Q: What surface does this nanobody cover? Its target is an HPt domain-containing protein from Saprospiraceae, possibly shown as just one domain.

Target: MEPSIDLTYIRRMAYMDDLLMVELLQNWVFDVNERIIFMEQAIQNNKSHHFFKIIHEIKTSFLIIGSGHGLKYCEFLMLNLSNGETLTHQDILKLKDIYTEIVQTIAIQKLNLKLI

Starting nanobody: QVQLQESGGGLVQAGGSLRLSCAASGTTSSNAIMGWYRQAPGKEREFVATILPFGVTDYADSVKGRFTISRDNAKNTVYLQMNSLKPEDTAVYYCAVRVRDRRTTGTLKSYWGQGTQVTVSS

In silico complex, binder last:
Amino acid sequence: MEPSIDLTYIRRMAYMDDLLMVELLQNWVFDVNERIIFMEQAIQNNKSHHFFKIIHEIKTSFLIIGSGHGLKYCEFLMLNLSNGETLTHQDILKLKDIYTEIVQTIAIQKLNLKLI
Amino acid sequence: QVQLQESGGGLVQAGGSLRLSCAASGTTSSNAIMGWYRQAPGKEREFVATILPFGVTDYADSVKGRFTISRDNAKNTVYLQMNSLKPEDTAVYYCAVRVRDRRTTGTLKSYWGQGTQVTVSS
């Protein structure tokens, strides 16, 4: 089975504290959501100069959560941008799919995007 | 300040359905974690369902397959469709929202509704 995420880095940042883990994971959820929205807005408004930076920030988010799948997809997009290609709506859909898989994995582990 | 108002509770026969609504004001639901909790008399409040950005959902094992959480971002409202209701679903249902405070360092805050009574008779 794919170990779709690796929480080692996040656990170190939380000092192995379960409450800090939940807060860091919830912040990760909000960060990636905002970055995908920025990507959607950049594509819609033809702001192609922002594409590389946005994808790099999303790549960093996948590194933090230990998602090899997300990391490789962002590297693919950055290579395509370097070769003069652009970002499309299908790229957003793929990023959303990777994001939702990660969030579902987190929820299954009961680390619990619960509300306090 | 975020304010939450639940509606849609009531009395229903076992096997029946109810749809709860929770209208949020003072925030936008598109980048929020929203959910439902419930508390039966003499018991601790328990998790029922949550919905995250982009529509990722999670449910308590006791309600999986019977309850569906959804969100309408245009109306700033979260819903809980409850089907195949059982007497053990009887409880006060609370809407909850967790948001990031955009004015500061990203501090997370939780807000709770007043609750709506759901009673499932045999």

A: It covers a mostly helical face, roughly target Glu23 to Ile37 and Lys96 to Ile116, mixing hydrophobic and polar side chains. Numbering is sequential along each chain, without an antibody scheme. All structures and binding changes here are computed, and none is confirmed by measurement.

Q: What does G35L do in CDR1?

A: It ranks worse. Gly35 only grazes target Leu115, whereas leucine rests against target Asn112 and Leu115. Binder Asn31 loses contact with target Phe30, so the added bulk may displace the loop.

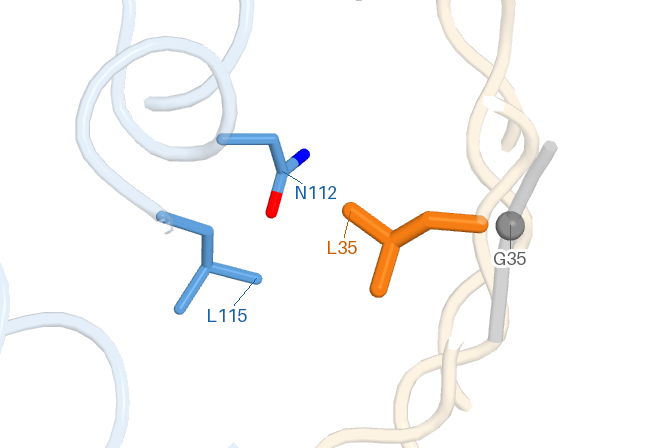
G35L beside target Asn112 and Leu115, with the old side chain gray, the new one orange and target residues blue. The close-ups each come from a single predicted structure, whose polar contacts are dashed; some don't hold up in repeat predictions, and the text doesn't count them.

Q: And L108F, in CDR3?

A: Predicted binding is reduced. Leu108 lies against target Glu23, Gln26, Asn27 and Phe30. Phenylalanine gives up Glu23, and binder Ile33 loses target Gln26. A flat ring probably fits this helical surface less well than branched leucine.

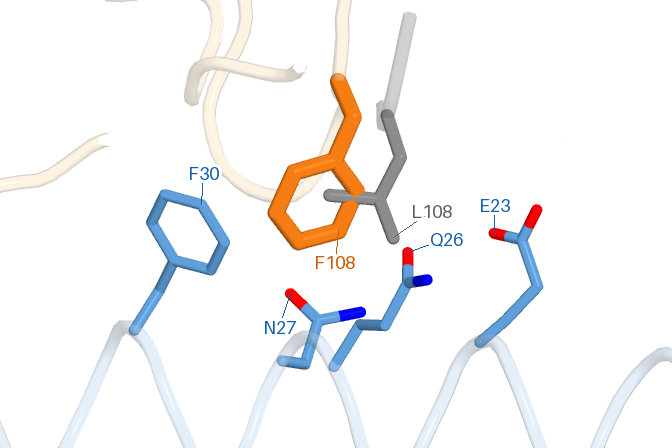
L108F with target Glu23, Gln26, Asn27 and Phe30.

Q: How does R98Y fare in the same loop?

A: It ranks far lower. Arg98 hydrogen-bonds to target Gln26 and leans on target Leu115. With tyrosine, no reliable binding arrangement emerges, so its contacts cannot be described.

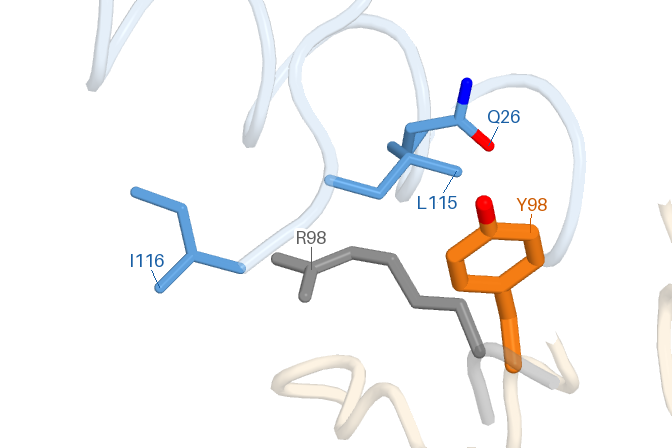
R98Y with target Gln26, Leu115 and Ile116.

Q: What about R98H?

A: It also ranks far worse, and its placement is again uncertain. Both rings can form hydrogen bonds, but they presumably lack the flexible reach that lets arginine bond to target Gln26 while covering hydrophobic surface.

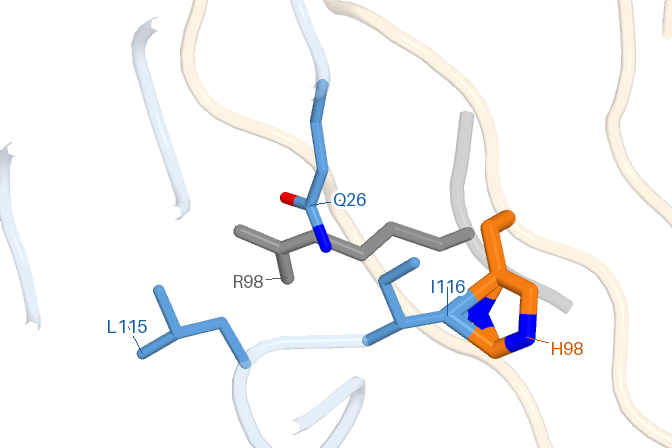
R98H with target Gln26, Leu115 and Ile116.

Q: What happens with L52F in CDR2?

A: Predicted binding is improved, and this becomes the working design. Leu52 touches target Val103 and Leu113, while phenylalanine touches Val103 and Ala107. The larger side chain may fill this hydrophobic patch better. That apparently outweighs losses elsewhere: binder Asn31 parts from target Phe30 and Glu34, and binder Phe54 from target Asn33.

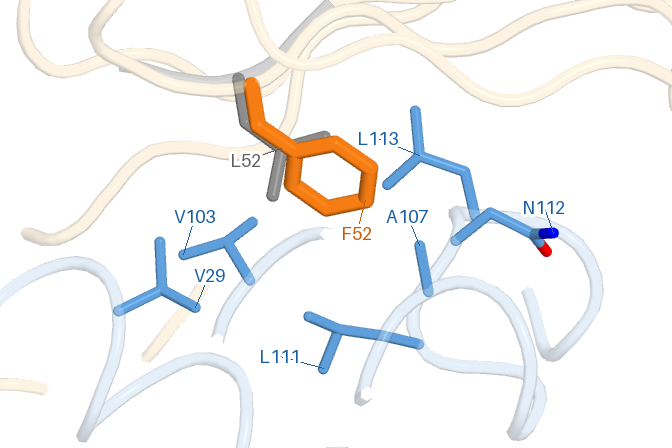
L52F with target Val103, Ala107, Leu113 and neighbors.

Q: With Phe52 in place, how does L108F do?

A: It ranks far below the working design. The ring again misses target Glu23. Binder Tyr37 loses a hydrogen bond to the backbone of target Lys114, and gains elsewhere, including binder Tyr37 and Arg98 against target Leu115, do not compensate. Leucine is favored in both backgrounds.

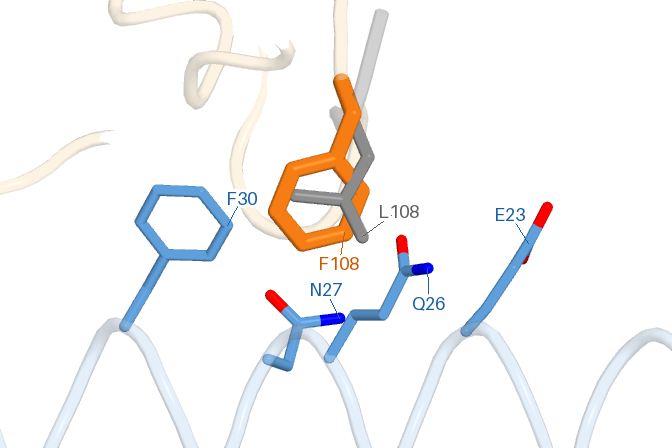
L108F in the Phe52 background, with target Glu23, Gln26, Asn27 and Phe30.

Q: And A32S, in CDR1?

A: Predicted binding is essentially unchanged, so Ala32 stays. Either small side chain only brushes target Phe30. Binder Asn31 gains a hydrogen bond to target Glu34 while binder Tyr37 loses its bond to target Lys114, changes that may offset each other.

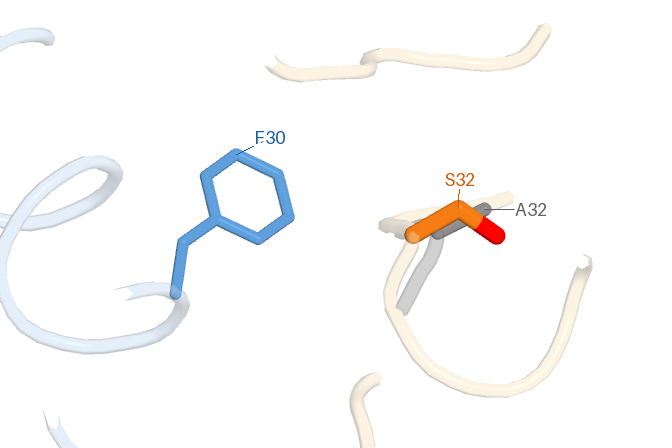
A32S beside target Phe30.

Q: What does V56K do in CDR2?

A: It underperforms in silico by a wide margin. Val56 nestles against target Thr100, Val103 and Gln104, but lysine keeps only Gln104. A long, charged chain seems a poor substitute for compact hydrophobic packing, even though binder Asn31 and Ile33 gain contacts.

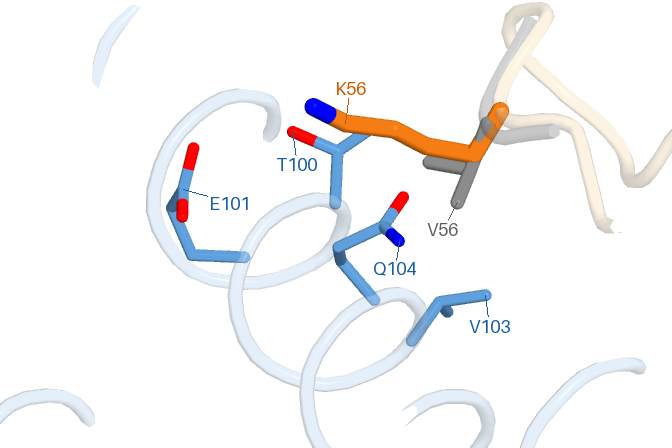
V56K with target Thr100, Glu101, Val103 and Gln104.

Q: And V56I?

A: This candidate ranks lower too, though less severely. Isoleucine keeps valine's partners, but binder Phe54 loses target Thr100 and binder Phe47 loses target Lys114. Together with lysine, this suggests that size matters here, and even an extra carbon may disturb the neighbors.

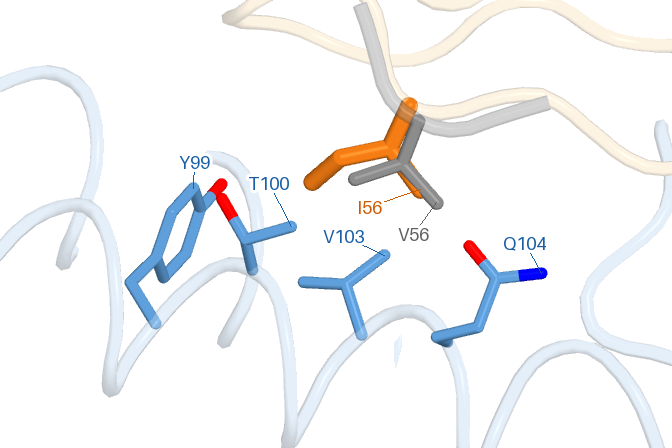
V56I with target Tyr99, Thr100, Val103 and Gln104.

Q: How does I33V fare in CDR1?

A: It ranks worse. Ile33 touches target Gln26 and Phe30, while the shorter valine trades Gln26 for Leu115. Binder Pro53 also loses target Val29, and Tyr37 its bond to target Lys114. Isoleucine's extra length probably helps seat the loops against the helix.

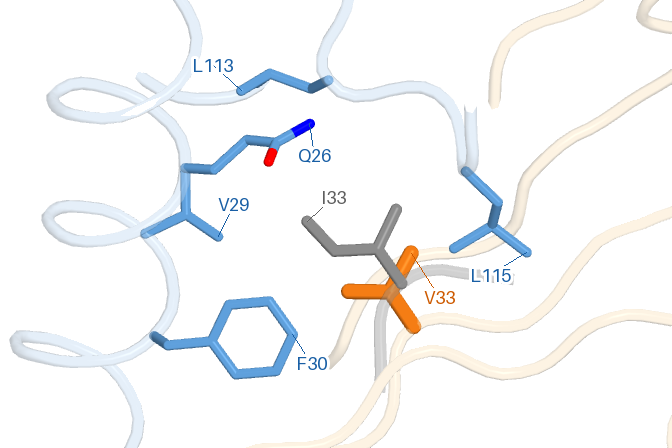
I33V with target Gln26, Phe30, Leu115 and neighbors.

Q: What about R102K in CDR3?

A: It ranks about level, and the mutation is not kept. Arg102 scarcely reaches target Glu34, and lysine has no lasting target contact, although binder Arg100 now packs against target Asp31. Exchanging positive side chains at this fringe seems to matter little.

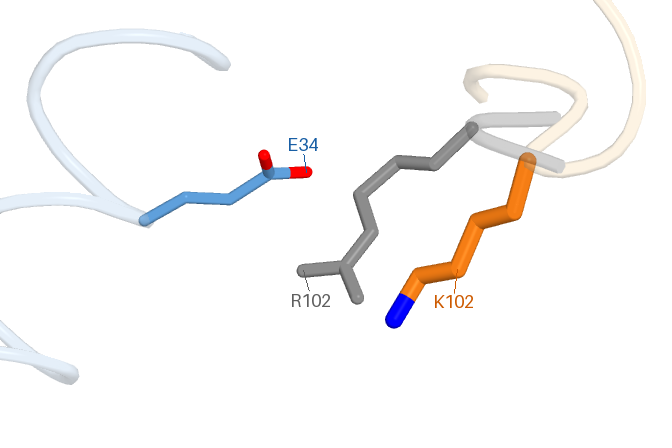
R102K near target Glu34.

Q: And D58L, in CDR2?

A: Predicted binding is reduced. Both side chains touch target Ala107, so the more hydrophobic leucine finds no new partner. Binder Phe54 gains target Asn33, but binder Ile33 loses target Gln26 and Phe47 loses target Lys114. The contacts at position 58 itself do not explain the drop.

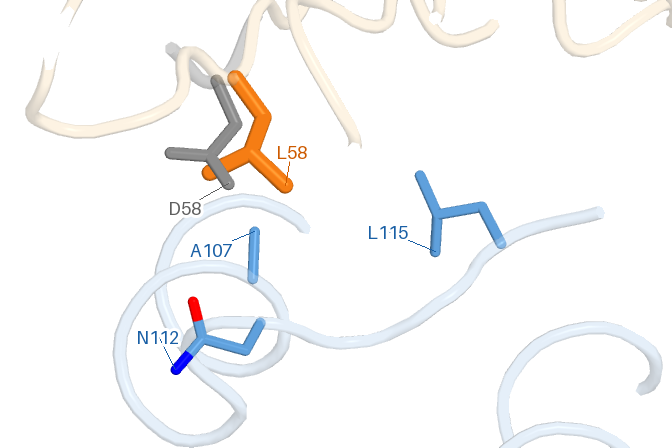
D58L with target Ala107, Asn112 and Leu115.

Q: What does F52W do?

A: It outperforms the working design in silico and replaces it. Tryptophan keeps phenylalanine's contacts with target Val103 and Ala107 and extends to Gln26, Val29 and Ile106, bridging the two helical stretches. Binder Asn31 regains target Phe30 and Glu34, and Pro53 gains Phe30, while binder Tyr37 and Phe47 release target Lys114. The progression from leucine through phenylalanine to tryptophan suggests a roomy hydrophobic site that rewards filling.

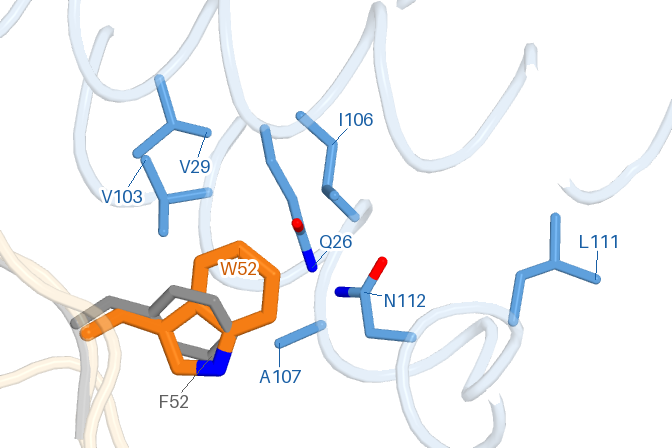
F52W with target Gln26, Val29, Val103, Ile106, Ala107 and neighbors.

Q: How does F54L fare, nearby in CDR2?

A: It ranks higher and is carried forward. Phe54 touches target Ile36, Lys96, Tyr99 and Thr100. Leucine gives up Ile36 but holds the others, and binder Asn31 gains a hydrogen bond to the backbone of target Phe30. The smaller side chain may let the neighboring loops settle more comfortably.

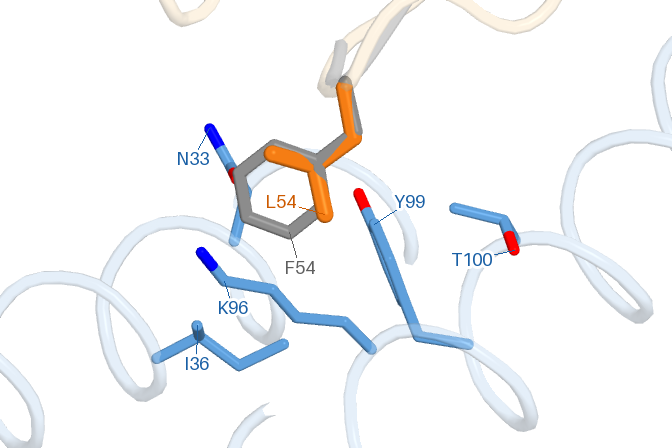
F54L with target Asn33, Ile36, Lys96, Tyr99 and Thr100.

Q: And G106S, in CDR3?

A: Predicted binding stays about the same, and Gly106 remains. Both residues hydrogen-bond to target Asn27 through their own backbone, which probably explains why a small side chain makes little difference.

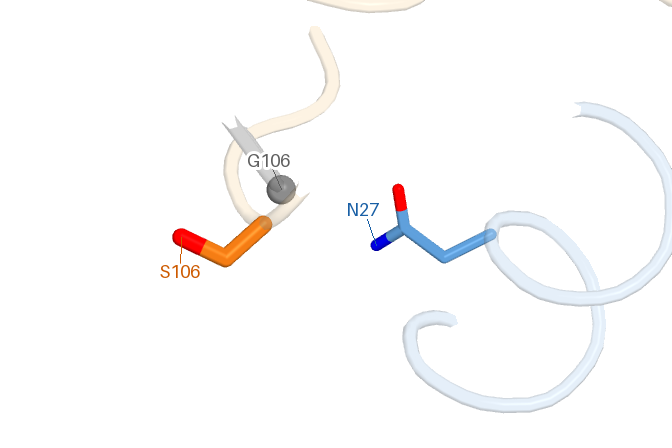
G106S beside target Asn27.

Q: What happens with A32P in CDR1?

A: It ranks lower. Proline, like alanine, hardly meets target Phe30, but neighboring binder Asn31 loses its packing against Phe30 and its hydrogen bonds to the Phe30 backbone and target Asn33. Since serine is tolerated here, the likely cause is proline's ring constraining the loop backbone.

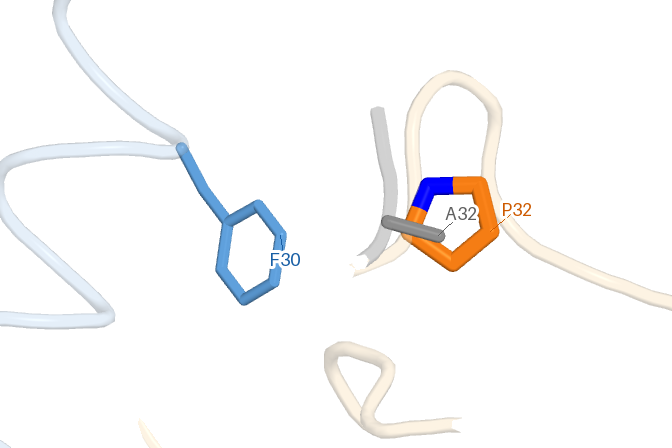
A32P beside target Phe30.

Q: Which design comes out best overall?

A: The one carrying L52W+F54L, reached by way of Phe52. It ranks far better than the starting nanobody, and its interface is predicted with confidence.

Final nanobody: QVQLQESGGGLVQAGGSLRLSCAASGTTSSNAIMGWYRQAPGKEREFVATIWPLGVTDYADSVKGRFTISRDNAKNTVYLQMNSLKPEDTAVYYCAVRVRDRRTTGTLKSYWGQGTQVTVSS

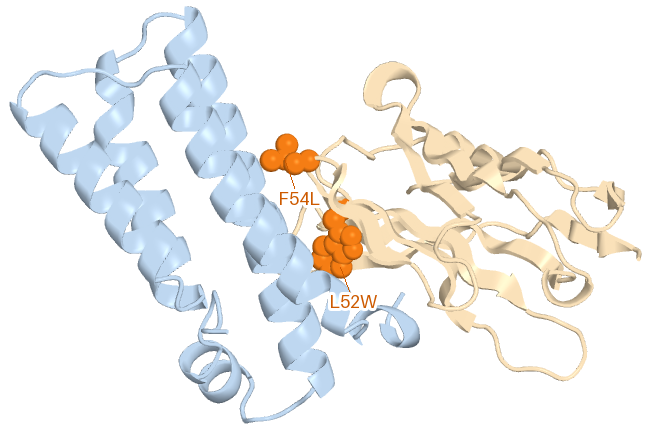
The final complex, with the target pale blue, the binder pale orange and the side chains that differ from the start as orange spheres.

Q: What does this target want from a binder?

A: The predictions favor a large aromatic at binder position 52, with tryptophan spanning target Val29, Val103, Ile106 and Ala107. Around it they favor moderately sized aliphatic residues on the binder: Leu54 against target Lys96, Tyr99 and Thr100, Val56 against Thr100, Val103 and Gln104, and Ile33 and Leu108 against Gln26 and Phe30.

Polar contacts complete the modelled interface. Binder Arg98 hydrogen-bonds to target Gln26, binder Asn31 to target Asn33 and the Phe30 backbone, and binder Asp58 forms a salt bridge with target Lys110. Binder Arg100 pairs with target Asp31 and Glu34, though neither it nor Asn31 is tested by mutation.

On the binder, the predictions argue against tyrosine or histidine at 98, phenylalanine at 108, longer side chains at 56, leucine at 35 or 58, valine at 33 and proline at 32. Mild substitutions at 32, 102 and 106 make little predicted difference. Added bulk is favored only at 52, where the target appears to have room for it.